The binder covers a patch of β-strands and adjoining loops on a galectin from ray-finned fish, a surface where nonpolar side chains lie among acidic and basic ones.

Target sequence: MAEIEQPTENGLYVGVIKGGLKPAMRLIVMGIVDPQPRSISMNLTCNSNEEEKDVGLQVLVNFLDRTVIRNSKVSGTWGKEEKSIPYFPFAGGEPFKMEIFCEHQQFRILVDGQPLCGFTHRIKELQSINVLQISGDMRLTKVA

Starting minibinder, 74 residues: SLEQDAAEEANFVGATKEGIVLYLQVLQELKQEGIDEELLARSKQKIKNNGYTLPEAIPAYKAMLPNVKRAKNQ

Predicted starting complex, target first:
Amino acid sequence: MAEIEQPTENGLYVGVIKGGLKPAMRLIVMGIVDPQPRSISMNLTCNSNEEEKDVGLQVLVNFLDRTVIRNSKVSGTWGKEEKSIPYFPFAGGEPFKMEIFCEHQQFRILVDGQPLCGFTHRIKELQSINVLQISGDMRLTKVA
Amino acid sequence: SLEQDAAEEANFVGATKEGIVLYLQVLQELKQEGIDEELLARSKQKIKNNGYTLPEAIPAYKAMLPNVKRAKNQ
């Protein structure tokens, strides 16, 4: 599980997933949304020697249009965005818990215990996905 | 009320005498700074339901203080 660390340059939280992702792993992100937020970004990335690191999953929360966009980045190219959600679960100033379950075929995402969305794996070498990055208009309180 | 806040702490995992004192102090500070009561109530419910232990809940409430102080100055 990733550890909470101090922000790096540009306010980015970085956690290492020892051994990379495996099916049945659950990542937990808890935080407090800023009062007038614009966006929050959560990325599961592949640490490599390449200048452009692959992104197995990006979860981009946009408060202005109330979307939660999921995507991947492979060899410098972003794929097709997935936007479908049953409701927008974030609110300014409020705490949240996001759970990202890594299943054999997909990521499954819950917020505050409620199902939100899925994302079929595009990077299938799950153990290569070994960094969790969090940034945006929130204060991180727990990563596990 | 103080009694309600203390009763909530009896339900936290990891509660200690020191932790309970710190929790009550942070809640009192939020109230003194004028936190919106509905926001506080929703936040308490979420922190309880999302599985925070008491040592985890204290910094979560502390993370709300800058927001409350910023709103007070507007």
């Amino acid at each position: 599980m990733a550890e909470i660390e101090q922000p790096t340059e540009n306010g980015l939280y970085v956690g290492v997933i020892k051994g990379g992702l495996k099916p049945a792993m659950r990542l937990i992100v808890m935080g407090i949304v800023d009062p007038q937020p614009r966006s929050i970004s959560m990325n599961l990335t592949c640490n490599s020697n390449e200048e452009e690191k692959d992104v197995g999953l990006q979860v981009l929360v946009n408060f202005l249009d109330r979307t939660v966009i999921r995507n991947s980045k492979v060899s410098g190219t972003w794929g097709k965005e997935e936007k479908s959600i049953p409701y927008f679960p974030f609110a300014g100033g409020e705490p949240f818990k996001m759970e990202i379950f890594c299943e054999h075929q997909q990521f499954r995402i819950l917020v505050d215990g409620q199902p939100l969305c899925g994302f079929t794996h595009r990077i299938k070498e799950l153990q290569s996905i070994n960094v969790l990055q969090i940034s945006g208009d929130m204060r991180l309180t727990k990563v596990a | 009320s103080l009694e309600q806040d203390a009763a909530e702490e009896a339900n936290f995992v990891g509660a200690t005498k020191e932790g309970i004192v710190l929790y009550l102090q942070v809640l009192q500070e939020l109230k003194q700074e004028g936190i919106d009561e509905e926001l506080l109530a929703r936040s308490k419910q979420k922190i309880k339901n999302n599985g925070y232990t008491l040592p985890e809940a204290i910094p979560a409430y502390k993370a709300m203080l800058p927001n409350v102080k910023r709103a007070k100055n507007q």

The binder meets this surface with helix 3, helix 4 and the loop between them. Every structure here is predicted, and every outcome comes from comparing predictions, with nothing measured. Each variant is built from and judged against the current lead, initially the starting design, and all mutations are in the binder.

What does R42P do in helix 3?

Result: A much weaker binder is expected. The binder's Arg42 forms a salt bridge with the target's Glu94, and with proline the complex cannot be modelled reliably. Proline lacks the backbone NH that a helix uses for hydrogen bonding, so it may distort helix 3.

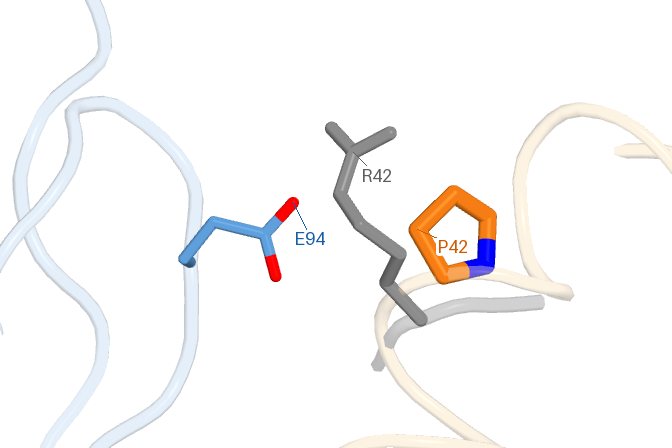
R42P is shown near the target's Glu94, with the old side chain gray, the new one orange and the target blue. Throughout, dashed lines are the polar contacts of just the one model drawn; a bond that most other predictions lack is treated as absent in the text.

How does K17E, in helix 2, affect the design?

Result: This variant is expected to be a stronger binder and becomes the current lead. Neither Lys17 nor Glu17 keeps contact with the target. Elsewhere, the binder's Ala63 settles against the target's Ile32, while its Tyr52 loses a hydrogen bond to the target's Thr141. These shifts do not clearly explain the gain.

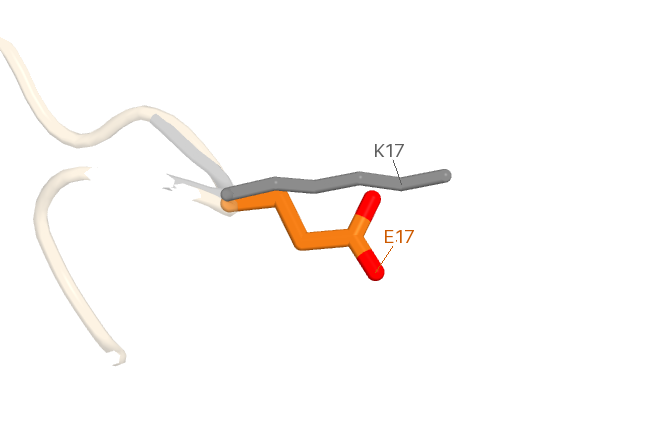
K17E is shown with the old binder overlaid on the new pose and no target residue near enough to draw.

What follows from L39R in helix 3?

Result: The prediction is a far weaker binder. Leu39 only grazes the target's Gly93 and Glu94, whereas arginine hydrogen-bonds to the backbone of neighboring Gly92. Meanwhile, helix 4 loses contacts with the target's Arg139 and Pro35, suggesting that accommodating arginine shifts the binder.

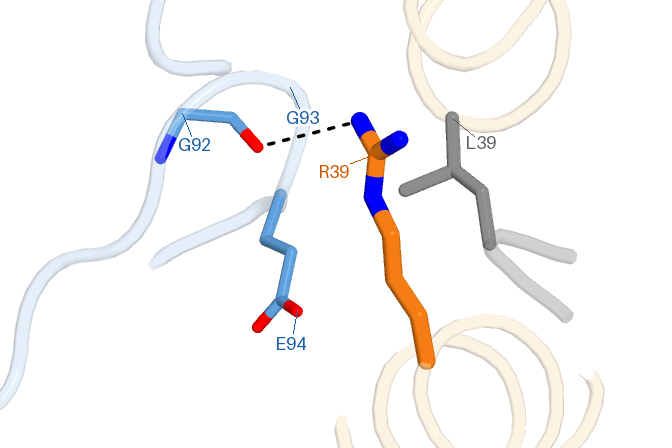
L39R appears beside the target's Gly92, Gly93 and Glu94.

What if N50Q lengthens an amide side chain in helix 3?

Result: Predicted binding is about the same, and Asn50 stays. Both side chains hydrogen-bond to the target's Asp112. Gln50 also lies against the target's Phe96 and Lys97, bonding to the latter through its own backbone. Helix 4 loses hydrogen bonds to the target's Arg139, however, so gains and losses may cancel.

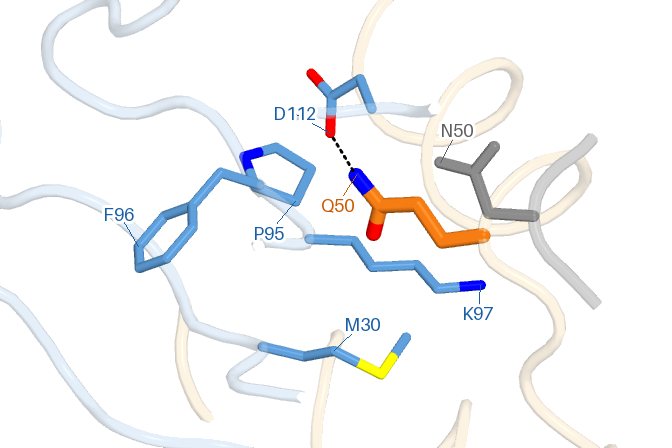
N50Q is overlaid near the target's Met30, Pro95, Phe96, Lys97 and Asp112.

How does R42S + E56Q + R70E fare?

Result: It is expected to be a much weaker binder, and no dependable placement emerges. The mutations remove the salt bridges from Arg42 to the target's Glu94 and from Glu56, in helix 4, to the target's Lys142. The binder's Arg70 has no lasting contact to lose. No single mutation can be blamed.

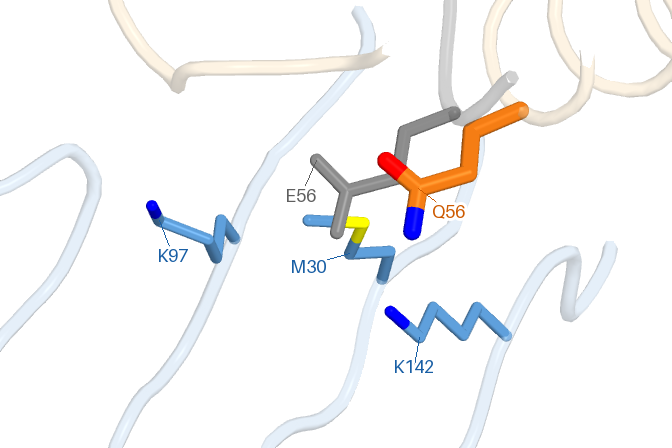
E56Q is drawn with the target's Met30, Lys97 and Lys142.

What happens with the larger nonpolar side chains of S43L + A60F + A63L?

Result: A far weaker binder is predicted, with no reliable bound arrangement. In the current lead, Ser43 rests on the target's Pro95, Ala60 skims its Ile32 and Thr141, and Ala63 lies against its Ile32 and Arg139. Added bulk at one or more of these sites may hold the helices off the strands.

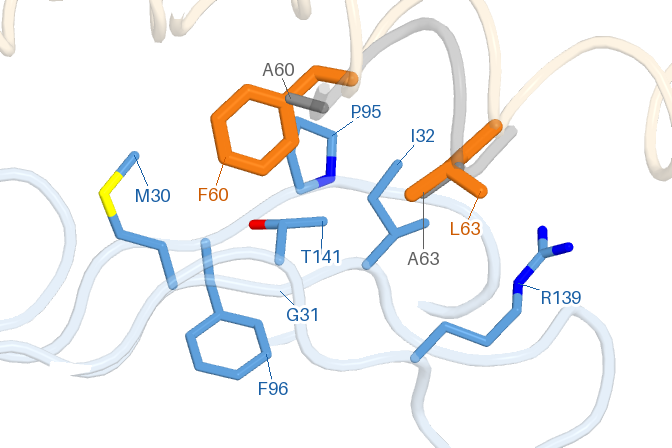
A60F + A63L is shown among target residues including Ile32, Pro95, Arg139 and Thr141.

What does A63E do in helix 4?

Result: The variant is expected to be a much weaker binder. Glu63 gains a salt bridge to the target's Arg139 and touches Thr141 on the same strand, but gives up alanine's contact with the target's Ile32. Hydrogen bonds to Arg139 from the binder's residue 63 backbone and Asn67 also vanish. Close fit seems to matter more here than charge pairing.

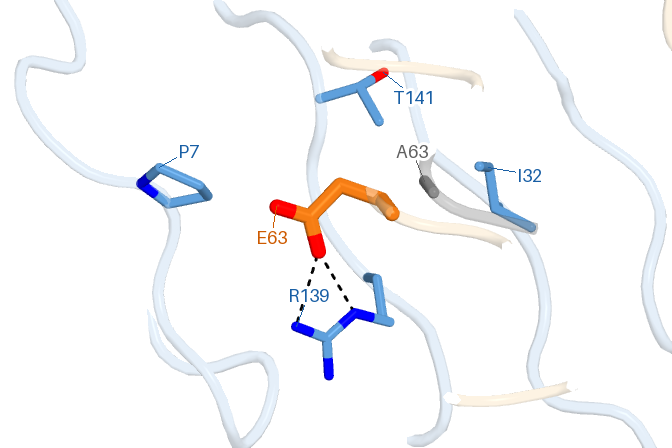
A63E appears with the target's Pro7, Ile32, Arg139 and Thr141.

How does the design respond to E56A?

Result: Modelling points to a far weaker binder. Glu56 lies against the target's Met30 and forms a salt bridge with its Lys142, while alanine holds neither. The position probably needs glutamate's reach, its charge or both.

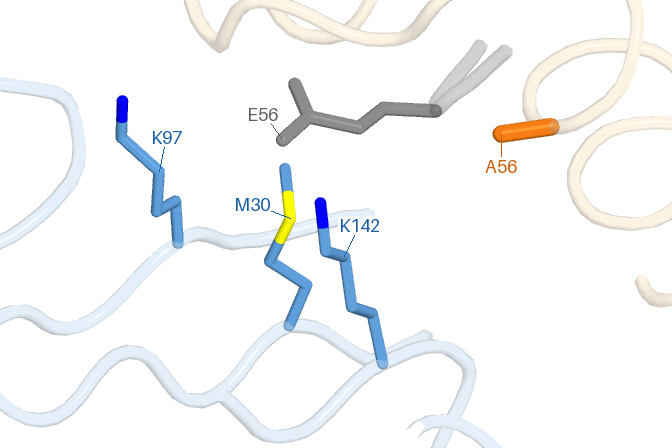
E56A is shown beside the target's Met30, Lys97 and Lys142.

What comes of M64Y in helix 4?

Result: A much weaker binder is expected. Met64 makes a nonpolar contact with the target's Ile32, and the tyrosine variant cannot be placed with confidence. Its rigid ring or its polar hydroxyl could be responsible.

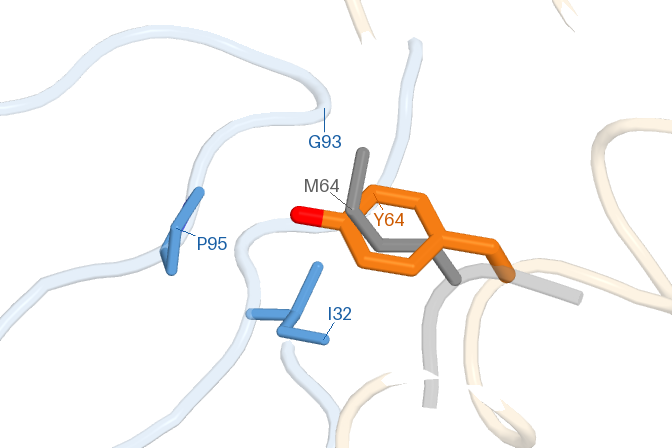
M64Y is drawn with the target's Ile32, Gly93 and Pro95.

What about R42Q, which introduces a neutral amide?

Result: This is predicted to be a far weaker binder. Glutamine only brushes the target's Glu94, with no salt bridge, and the binder's Ala63 loses its backbone hydrogen bond to the target's Arg139. Since glutamine suits helices, the lost charge pair may matter in this sequence.

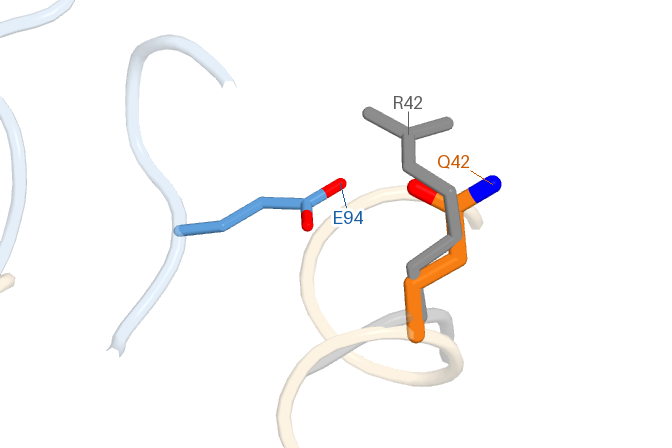
R42Q appears next to the target's Glu94.

How does an aromatic ring fare in A63F?

Result: A weaker binder is expected, though the drop is smaller than with A63E. Phe63 lies on the target's Arg139 and Thr141 but leaves its Ile32, and the binder's Pro66 and Asn67 lose contacts with Arg139. Both larger residues therefore suggest limited room at position 63.

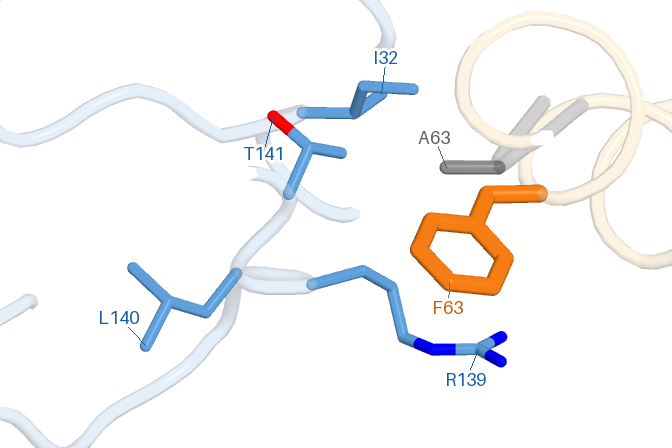
A63F is shown with the target's Ile32, Arg139, Leu140 and Thr141.

What does the same ring do in M64F?

Result: Expected binding is essentially unchanged, so Met64 stays. Phe64 keeps the contact with the target's Ile32 and adds its Pro95, while hydrogen bonds to its Arg139 are lost elsewhere. Because a ring is tolerated, tyrosine's trouble probably lies in its hydroxyl, which is costly to bury without a partner.

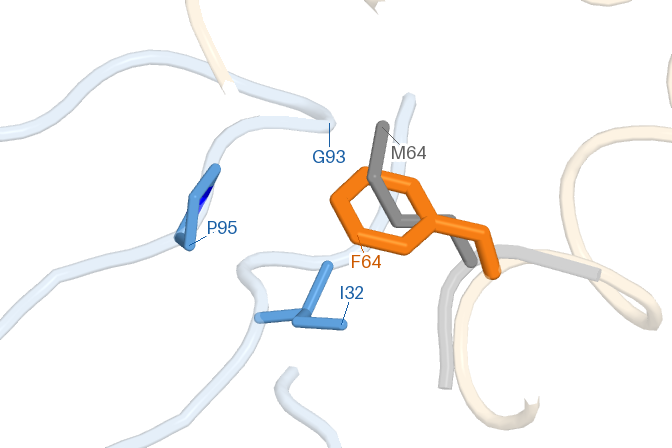
M64F appears beside the target's Ile32, Gly93 and Pro95.

What happens when R42E + G51K + P66K redistributes charge?

Result: The combination is expected to be a stronger binder and becomes the current lead. Glu42 replaces a salt bridge with a like charge near the target's Glu94. Lys66 keeps proline's contact with the target's Arg139, also bringing like charges together. In the loop, Lys51 loses glycine's faint touch on the target's Lys97.

The binder's Leu39 now rests against the target's Gly93, but the contacts do not account for the gain, and no one mutation can take the credit. The Arg42 salt bridge is evidently dispensable in this combination.

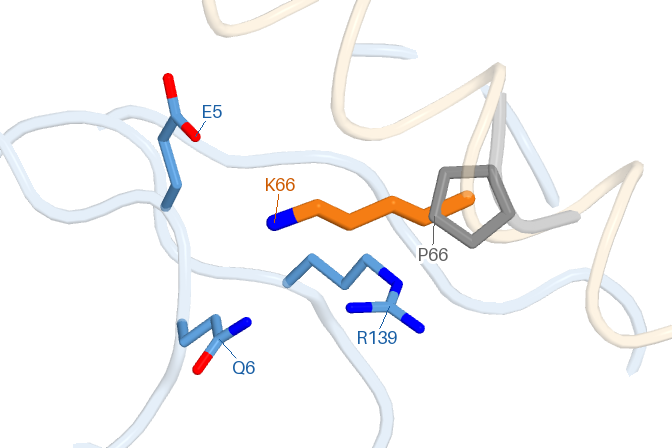
P66K is drawn with the target's Glu5, Gln6 and Arg139.

What is the effect of P59A in helix 4?

Result: A stronger binder is predicted, and the mutation joins the current lead. Pro59 scarcely reaches the target's Thr141, whereas Ala59 sits against it. The binder's Lys46 adds packing against the target's Asp112, and its Asn50 trades a hydrogen bond to Asp112 for one to the target's Gly113 backbone. Alanine favors helices and may help this one seat itself.

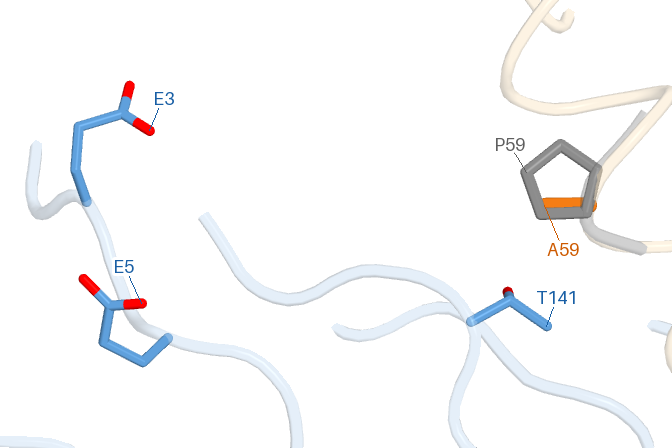
P59A is shown near the target's Glu3, Glu5 and Thr141.

What if K66P restores the original proline?

Result: An equally strong binder is expected, more or less, and Lys66 stays. Either residue leans on the target's Arg139, and with proline the binder's Ala63 regains its backbone hydrogen bond to that arginine. Lysine thus seems unnecessary here, at least with Ala59 present.

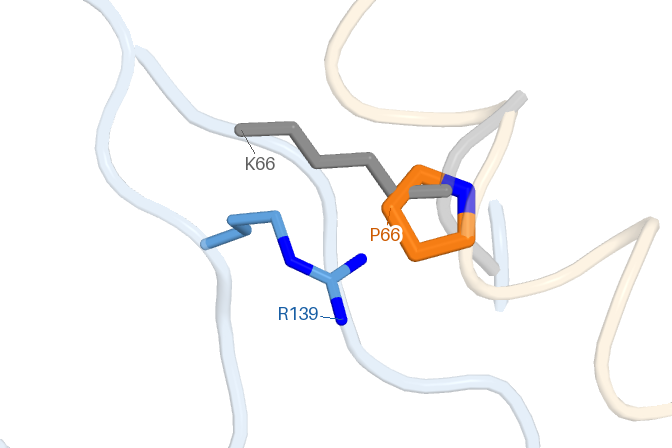
K66P appears beside the target's Arg139.

How does K46I in helix 3 fare?

Result: It is expected to be a much weaker binder. Lys46 forms salt bridges with the target's Glu94 and Asp112, lies along its Pro95 and hydrogen-bonds to that proline's backbone. Isoleucine can supply none of these polar interactions, which probably explains why no convincing complex is modelled.

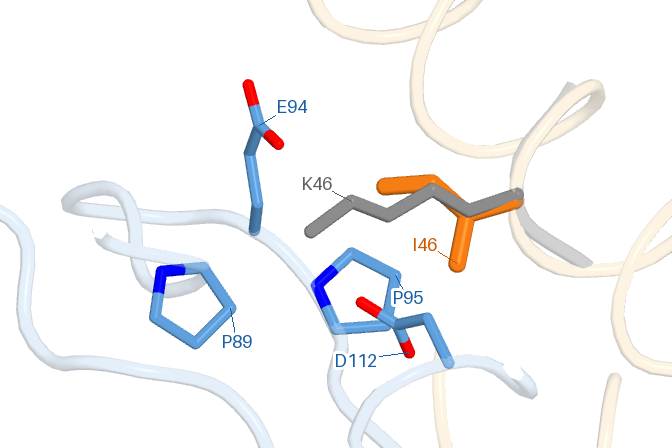
K46I is overlaid on the earlier pose with the target's Pro89, Glu94, Pro95 and Asp112.

The best design overall carries K17E + R42E + G51K + P59A + P66K. It is expected to be a much stronger binder than the starting design, and its interface is modelled with confidence.

Final sequence: SLEQDAAEEANFVGATEEGIVLYLQVLQELKQEGIDEELLAESKQKIKNNKYTLPEAIAAYKAMLKNVKRAKNQ

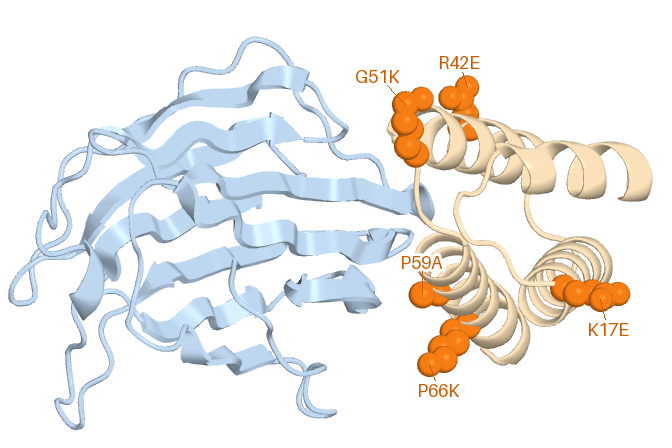
The final complex shows the target in pale blue and the binder in pale orange, with side chains that differ from the start as orange spheres.

For this target, the predictions favor a binder anchored by complementary charges: lysine at position 46 for the target's Glu94 and Asp112, and glutamate at 56 for its Lys142. They favor alanine at 59 and 63, close against the target's Thr141, Ile32 and Arg139, and nonpolar methionine or phenylalanine at 64. Either amide serves at 50, and leucine is preferred to arginine at 39. The binder's Ser43, Tyr52 and Asn67 also line the interface, though none is tested alone. Glutamate is favored at 17, away from the target, while the preference at 42 appears to depend on the surrounding sequence.

The predictions argue against bulk at 63, tyrosine at 64, removing the charged side chain at 46 or 56, and proline at 42 or 59, although proline is tolerated at 66.